Nanobody mutations against a Roadblock/LAMTOR2 domain-containing protein

The nanobody covers a patch of this target where strands lie beside helices, mixing charged side chains with aromatic and aliphatic ones. Every structure and binding outcome here comes from computational prediction, not from measurement.

Target sequence: MEYERTNILDRIFSMSSAVRYAAIYRNGELTSRQRDNVGGASSSESDKYEELFVNPALLTLIRQRGNLDCGGAHSLVVRYGNFYQLVVDLPGGHVSVCFELGSNPLDYADAVRAIFDED

Starting nanobody, 121 residues: QVQLQESGGGVVGPGGSLRLACAFSGRTSDILIAAWFRQTPGEERDFVAAIFWSDGGTSYGDFVEGRFTITRDNAKNTVNLQMNFLKPEDTADYYCAALVPLGEERSRWYWGQGTQVTVSS

The two are predicted to dock like this:
Amino acid sequence: MEYERTNILDRIFSMSSAVRYAAIYRNGELTSRQRDNVGGASSSESDKYEELFVNPALLTLIRQRGNLDCGGAHSLVVRYGNFYQLVVDLPGGHVSVCFELGSNPLDYADAVRAIFDED
Amino acid sequence: QVQLQESGGGVVGPGGSLRLACAFSGRTSDILIAAWFRQTPGEERDFVAAIFWSDGGTSYGDFVEGRFTITRDNAKNTVNLQMNFLKPEDTADYYCAALVPLGEERSRWYWGQGTQVTVSS
């Protein structure tokens, strides 16, 4: 289990050198990693606040809205001042990936979700 | 392993106050965040309040609107939730939770069993 999530984070970081941070929050467990020496880095404490409280609330709202007549929710993208955050909805939680502003996080949304669909 | 036990739930009239306590035992030195959540039957758990072990920073769910205060008592190894100006919609099971690291990159919530708060006239 520890190795499984570590392996997934390795794969996410290998998708692009623009990946600066990734986190998996599922079933009450948070696993996260930040690339060394990123500019304008958020703190570890504020990252936990984001994954434990902010992102779950946002996903609940878009899931409720999407279930009405938009085909459910898949993901959201937040442009923060220093980076993009891609948040992908998962059974029992979510995965979030932060990208440098020079990249387009939507290019990775399907690839990130597909990691969790494997056998 | 950390263990959590809530206390202080009960029945109170609208506008009243209650103070919930969460006692931590077992392996408590590694707690990163303590929090309160609440749940009514058939609904998802709602975030109520959190306190960070590192700097004592606090955060609250929007519906709290300044009525609740989370505090930490390091000497007693407890976290408390002071709830003032209680409304009928605050009726719920209240759960204490602690986020604890499992390794260098992993953390997990550990949960108490809950304590019932009922606000009725």
């Amino acid at each position: 289990m520890e190795y499984e999530r570590t392996n997934i984070l390795d794969r996410i970081f290998s998708m692009s050198s623009a990946v600066r941070y990734a986190a998996i929050y599922r079933n009450g467990e948070l696993t996260s990693r930040q690339r060394d020496n990123v500019g304008g880095a958020s703190s570890s404490e504020s990252d936990k606040y984001e994954e434990l409280f902010v992102n779950p609330a946002l996903l609940t709202l878009i899931r409720q809205r999407g279930n009405l007549d938009c085909g459910g929710a898949h993901s959201l993208v937040v442009r923060y001042g220093n980076f993009y955050q891609l948040v992908v909805d998962l059974p029992g939680g979510h995965v979030s990936v932060c990208f440098e502003l020079g990249s387009n996080p939507l290019d990775y949304a399907d690839a990130v979700r597909a990691i969790f669909d494997e056998d | 392993q950390v263990q959590l036990q809530e206390s202080g739930g009960g029945v109170v009239g609208p506008g009243g106050s209650l103070r919930l306590a969460c006692a931590f035992s077992g392996r408590t030195s590694d707690i990163l965040i303590a929090a309160w959540f609440r749940q009514t039957p058939g609904e998802e758990r709602d975030f109520v309040a959190a306190i960070f072990w590192s700097d004592g920073g606090t955060s609250y769910g929007d519906f709290v609107e300044g009525r609740f205060t989370i505090t930490r008592d390091n000497a007693k190894n407890t976290v408390n939730l002071q709830m003032n100006f209680l409304k009928p919609e605050d009726t719920a099971d209240y759960y204490c939770a602690a986020l604890v690291p499992l390794g260098e990159e992993r953390s997990r919530w550990y949960w108490g069993q809950g304590t019932q708060v009922t606000v009725s006239s």

Numbering runs sequentially along each chain rather than by an antibody scheme. All mutations are in the nanobody. Each mutant is built on and compared with the working design, the best so far.

Problem: Does Arg106Val in CDR3 cost anything in predicted binding?

Solution: No, predicted binding improves, and the mutation is carried forward. Arginine lies against target Glu2 and Thr31 and forms a salt bridge with Glu29. Valine gives up the bridge but touches all three. Its branched shape may suit a segment that pairs with a target strand.

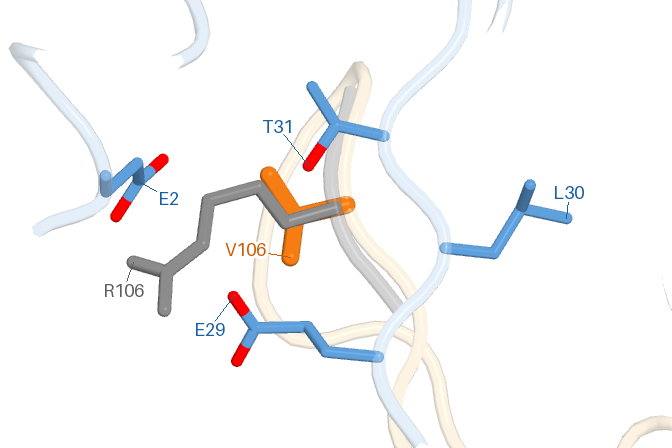
Arg106Val beside target Glu2, Glu29, Leu30 and Thr31, with the old side chain gray, the new one orange and target residues blue. The close-ups each come from a single predicted structure, whose polar contacts are dashed; the text goes by what most predictions agree on, which may be fewer bonds.

Problem: Would dropping Trp109Met in CDR3 mean missing a better binder?

Solution: No, drop it; predicted binding declines. Tryptophan hydrogen-bonds to target Tyr25 and nestles against Tyr25, Gly28, Leu52 and Phe53. Methionine retains only the Leu52 contact and a backbone hydrogen bond to Gly28. A thin, flexible chain probably cannot replace the broad ring.

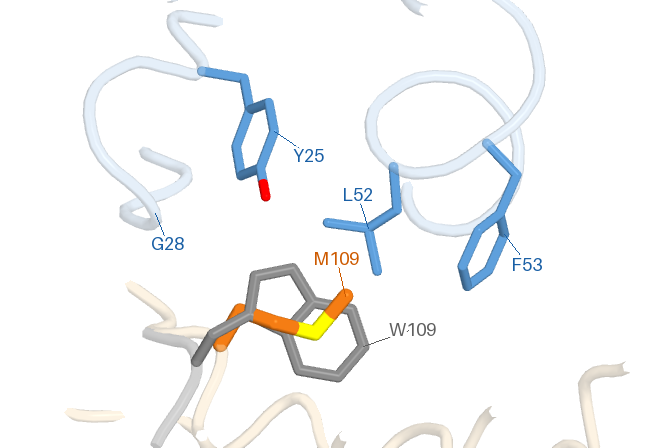
Trp109Met with target Tyr25, Gly28, Leu52 and Phe53.

Problem: What does Phe52Arg + Glu105Asp + Val106Asn do to binding?

Solution: It sharply weakens predicted binding, leaving no reliable pose. In the working design, CDR2's Phe52 rests on target Tyr49, CDR3's Glu105 forms a salt bridge with target Arg33, and Val106 touches target Glu2, Glu29 and Thr31. With three mutations at once, none can be singled out.

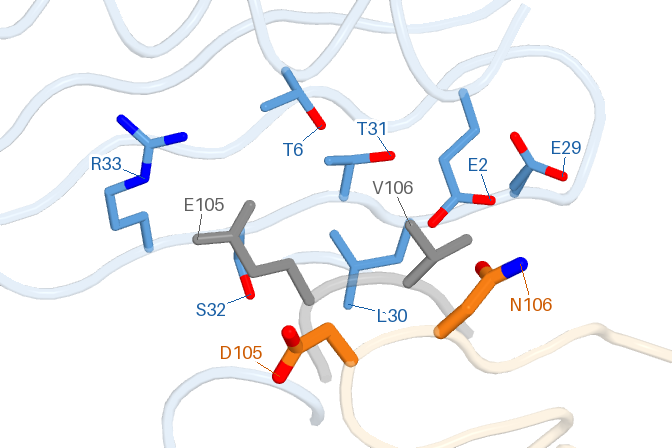
Glu105Asp and Val106Asn laid onto the earlier pose, near target Glu2, Glu29, Thr31 and Arg33.

Problem: Explain briefly how Ser107Glu in CDR3 changes binding.

Solution: It severely erodes predicted binding, and the model cannot place the nanobody with confidence. Ser107 makes a backbone hydrogen bond with target Leu30. A longer, charged side chain may fit poorly where the two backbones meet.

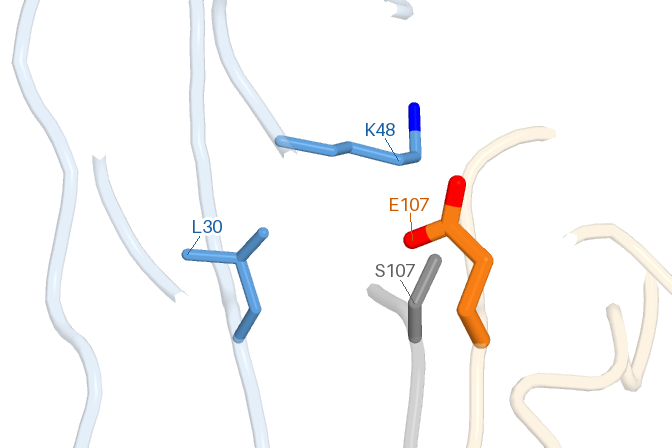
Ser107Glu laid onto the earlier pose, near target Leu30 and Lys48.

Problem: Ser107Ala: keep or toss?

Solution: Toss; predicted binding is far worse, again without a trustworthy pose. Alanine is small and could in principle make the same backbone bond to target Leu30, so bulk and charge cannot be the whole story. Serine's hydroxyl may help shape the loop, though the contacts do not show this.

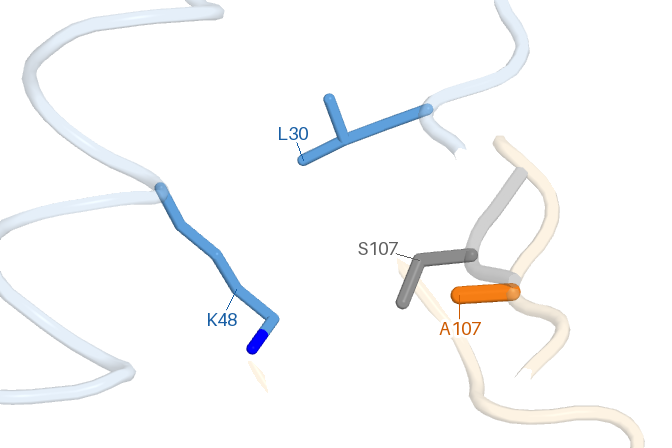
Ser107Ala laid onto the earlier pose, near target Leu30 and Lys48.

Problem: Does Val106Leu improve complementarity with the target?

Solution: No, predicted binding worsens greatly, and no dependable pose emerges. Valine's contacts with target Glu2, Glu29 and Thr31 do not explain such sensitivity. The longer arginine is tolerated here, so leucine's shape is a likelier cause than its size.

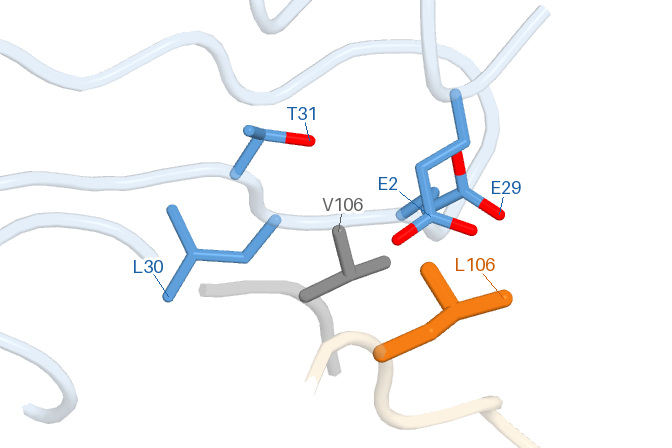
Val106Leu laid onto the earlier pose, near target Glu2, Glu29, Leu30 and Thr31.

Problem: Is there a binding cost to Ile33Val + Leu99Pro + Ser107Trp?

Solution: Yes, a large predicted one, with the pose left uncertain. Beforehand, CDR1's Ile33 touches target Phe53, CDR3's Leu99 touches target Leu52, and Ser107 pairs with target Leu30. Replacing Ser107 could be enough, given the single mutants, but proline may also distort CDR3.

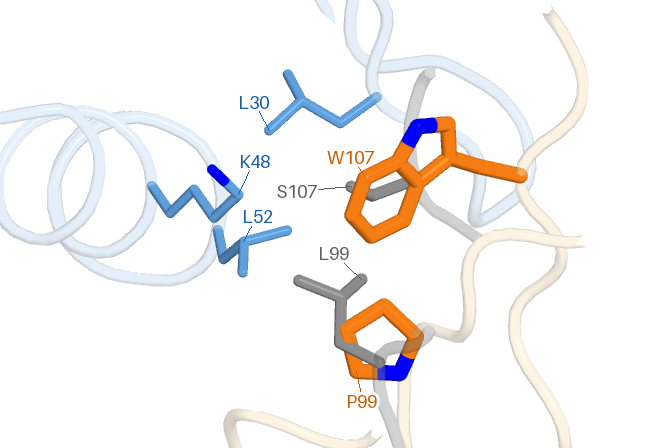
Ser107Trp and Leu99Pro laid onto the earlier pose, near target Leu30, Lys48 and Leu52.

Problem: Would leaving out Arg108Tyr in CDR3 mean overlooking a better binder?

Solution: No; predicted binding falls steeply, and the model finds no convincing placement. Arg108 lies against target Glu29 and forms a salt bridge with it, which neutral tyrosine cannot do. That pairing may matter especially now that position 106 no longer offers one.

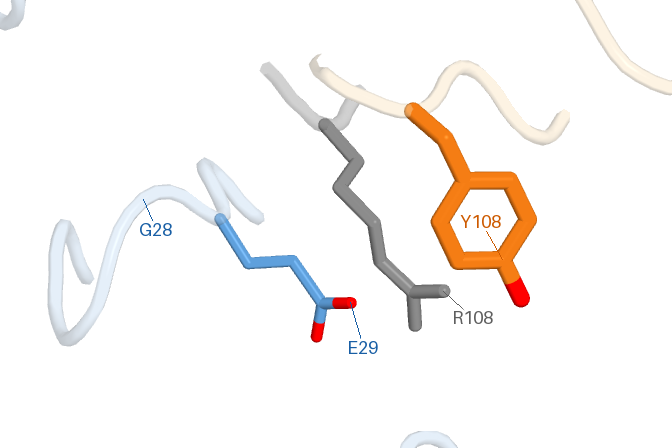
Arg108Tyr laid onto the earlier pose, near target Gly28 and Glu29.

Problem: What does Leu32Tyr in CDR1 do to binding?

Solution: It weakens predicted binding. Leucine and tyrosine both lean on target Lys48, so the ring gains no new partner, and the contacts leave the decline unexplained.

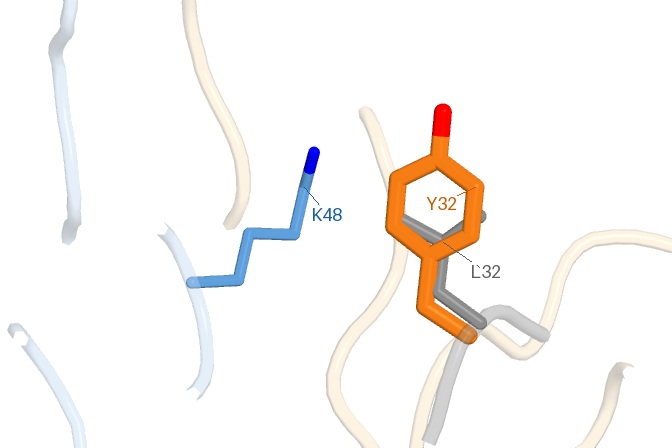
Leu32Tyr with target Lys48.

Problem: How does Asp55Ser in CDR2 change binding?

Solution: It boosts predicted binding and joins the working design. Aspartate has no lasting target contact, whereas serine hydrogen-bonds to target Glu45 through both side chain and backbone. Nanobody Ile33 also picks up a contact with target Lys48. Replacing a negative charge with a hydroxyl plausibly turns repulsion into attraction.

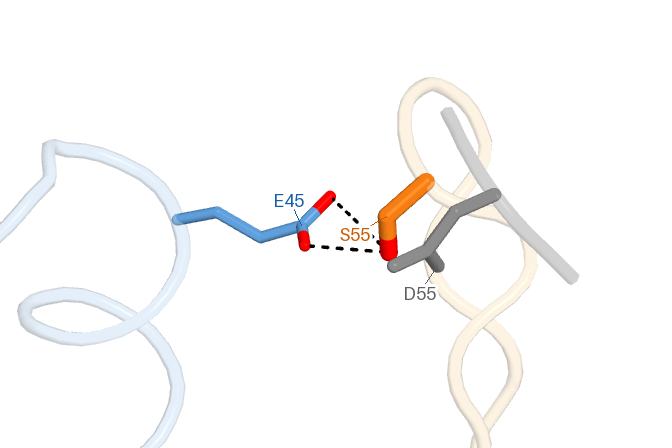
Asp55Ser with target Glu45.

Problem: Trp53Ala + Val106Asn + Ser107Val: keep or toss?

Solution: Toss; predicted binding is much worse, with no credible pose. CDR2's Trp53 has no consistent target contact to lose, but Val106 and Ser107 line the target strand from Glu29 to Thr31. The CDR3 mutations are the likelier culprits, although this mutant cannot separate the three.

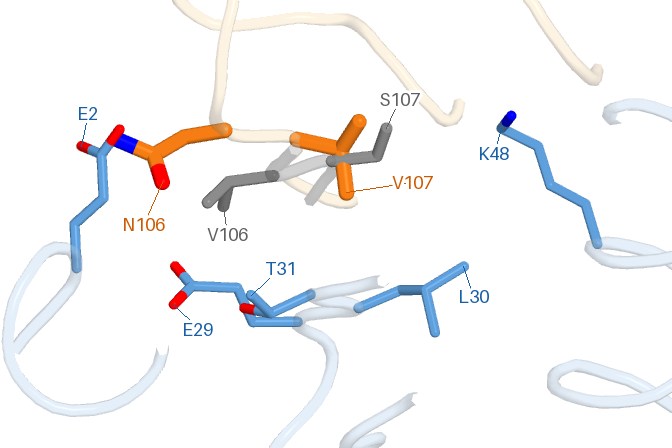
Val106Asn and Ser107Val laid onto the earlier pose, near target Glu29, Leu30, Thr31 and Lys48.

Problem: Does Phe52Arg + Ser55Asp + Trp109Leu make a better fit to the target?

Solution: No, predicted binding worsens greatly. Phe52 covers target Glu45, Tyr49 and Phe53, while arginine only grazes Glu45. Asp55 loses serine's hydrogen bonds to that glutamate. Leu109, like methionine, keeps only target Leu52 and the backbone bond to Gly28. New contacts from nanobody Ile33, Ala35 and Phe37 do not compensate, and each mutation may contribute to the loss.

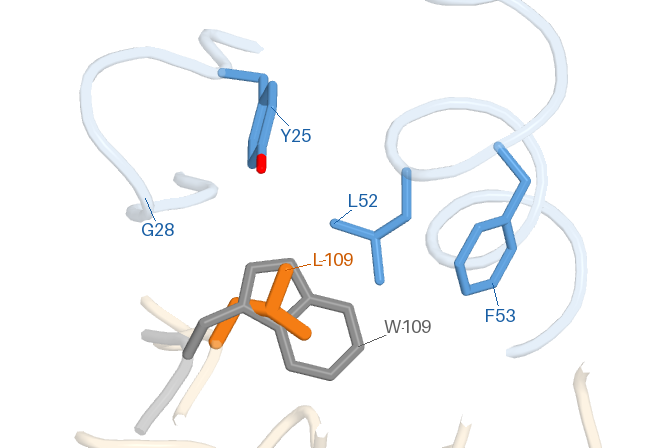
Trp109Leu with target Tyr25, Gly28, Leu52 and Phe53.

Problem: Does Glu105Leu cost anything in binding?

Solution: Yes, predicted binding drops. Leucine preserves the backbone hydrogen bond with target Ser32 but loses both the packing and the salt bridge with Arg33, suggesting that the negative charge is useful. Elsewhere, nanobody Leu32 and Leu99 lose touch with target Lys48, and Ser55 loses its backbone bond to target Glu45.

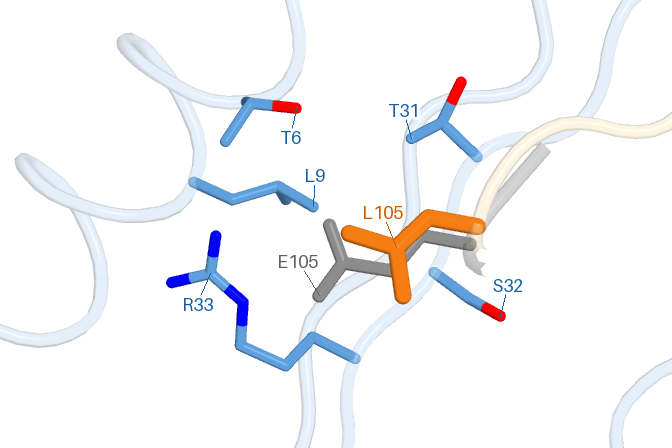
Glu105Leu with target Thr6, Leu9, Thr31, Ser32 and Arg33.

Problem: Would skipping Leu102Tyr in CDR3 mean missing a better binder?

Solution: No, skip it; predicted binding declines. Leucine only brushes target Glu29, while tyrosine settles against target Glu2. An added contact need not be a gain, and the contacts do not reveal why this mutant fares worse.

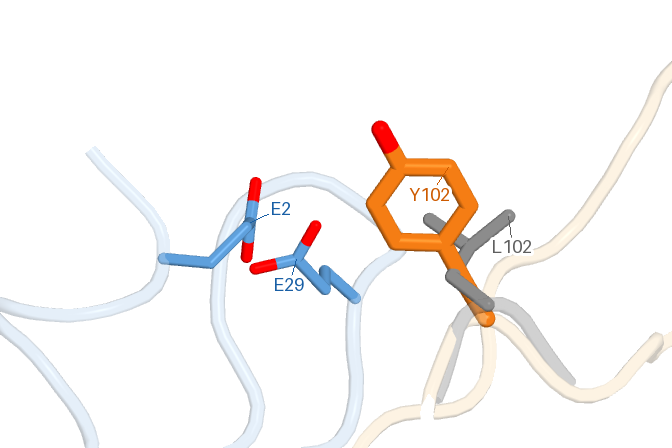
Leu102Tyr with target Glu2 and Glu29.

Problem: What does Leu32Asp + Leu99Phe + Gly103Thr do to binding?

Solution: It strengthens predicted binding, and all three are carried forward. Asp32 keeps leucine's contact with target Lys48 and adds a salt bridge. Phe99 holds on to target Leu52 and trades Lys48 for Leu30. CDR3 position 103 makes no persistent contact before or after, and Ser55 loses its backbone bond to target Glu45. The charge pair and the hydrophobic packing are both plausible gains, but neither is isolated.

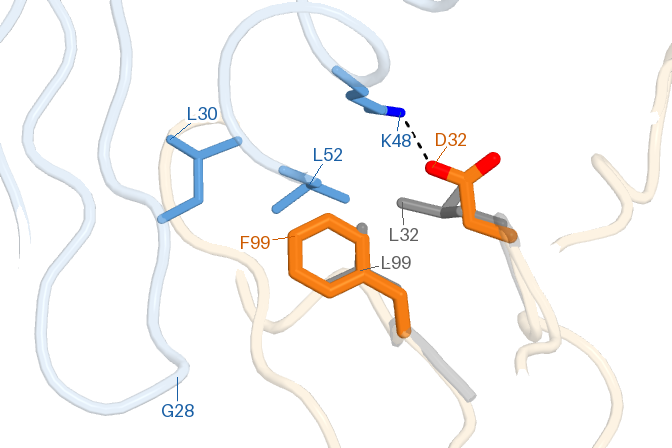
Leu99Phe and Leu32Asp with target Gly28, Leu30, Lys48 and Leu52.

Problem: Explain briefly how Phe52Ile changes binding.

Solution: It badly erodes predicted binding. Phenylalanine spans target Glu45 and Tyr49, but isoleucine reaches only Glu45. New hydrogen bonds from nanobody Ser54 and Ser59 to those two residues do not make up for it. Arginine also misses Tyr49, so an aromatic ring seems to suit this helix face.

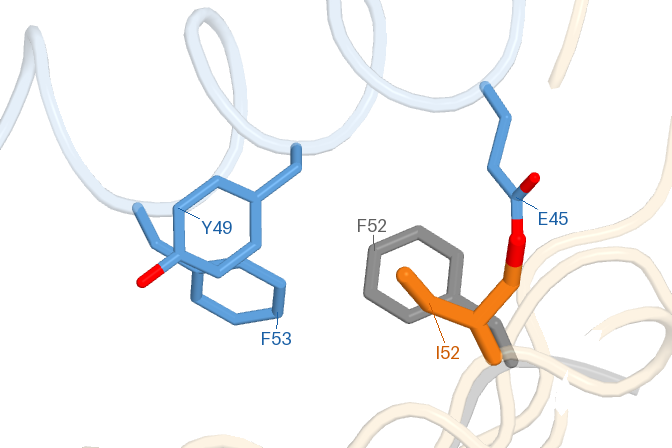
Phe52Ile with target Glu45, Tyr49 and Phe53.

Problem: Phe99Ile: keep or toss?

Solution: Toss; predicted binding is far worse. Isoleucine touches target Leu52 but not Leu30. Nanobody Ile33 leaves target Lys48 and, with Ala35 and Phe37, meets target Phe53, suggesting a shifted fit. Leucine is tolerated here without touching Leu30, so isoleucine's branching near the backbone may be part of the trouble.

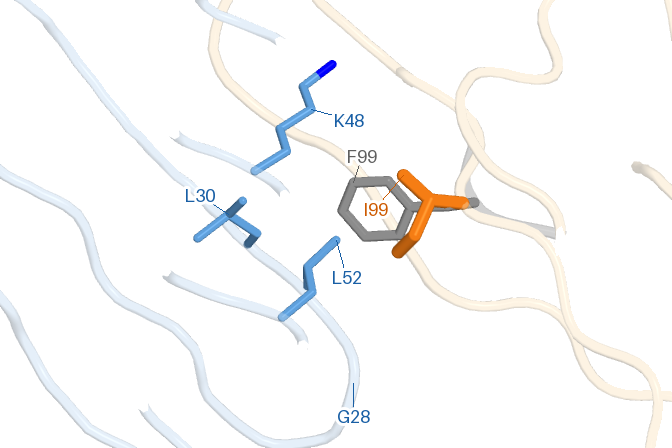
Phe99Ile with target Gly28, Leu30, Lys48 and Leu52.

The best design overall carries Leu32Asp + Asp55Ser + Leu99Phe + Gly103Thr + Arg106Val. Its predicted binding is far better than the starting nanobody's, and its interface is modelled with confidence.

Final sequence: QVQLQESGGGVVGPGGSLRLACAFSGRTSDIDIAAWFRQTPGEERDFVAAIFWSSGGTSYGDFVEGRFTITRDNAKNTVNLQMNFLKPEDTADYYCAAFVPLTEEVSRWYWGQGTQVTVSS

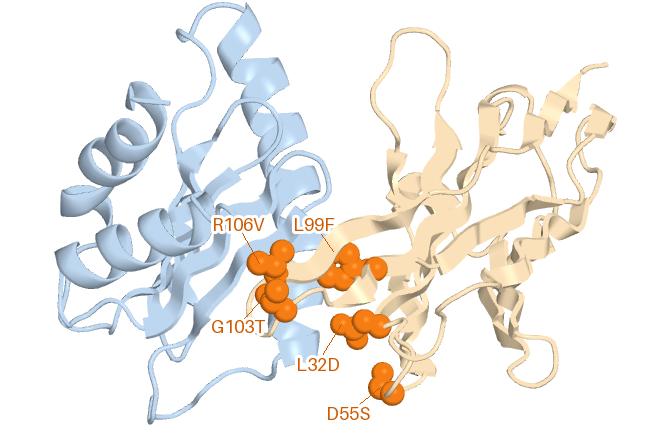
The final complex, with the target pale blue, the nanobody pale orange and side chains that differ from the start as orange spheres.

Against this target, the predictions favor a CDR3 that pairs its backbone with the target at Gly28, Leu30 and Ser32. Along that stretch, the nanobody does best with glutamate at 105 facing target Arg33, valine at 106, serine at 107, arginine at 108 facing target Glu29, and tryptophan at 109 against target Tyr25, Leu52 and Phe53.

Along the target's helix, they favor nanobody Phe52 against Tyr49 and a neutral hydrogen-bond donor, Ser55, beside Glu45. The best design also sets Asp32 against target Lys48 and Phe99 against target Leu30 and Leu52, though these are introduced only as a group, with Thr103.

The predictions argue against replacing Ser107, even with alanine, removing the charges at 105 or 108, or giving up the rings at 52 or 109. They also disfavor aspartate at 55, tyrosine at 32 or 102, and the seemingly mild choices of leucine at 106 and isoleucine at 99.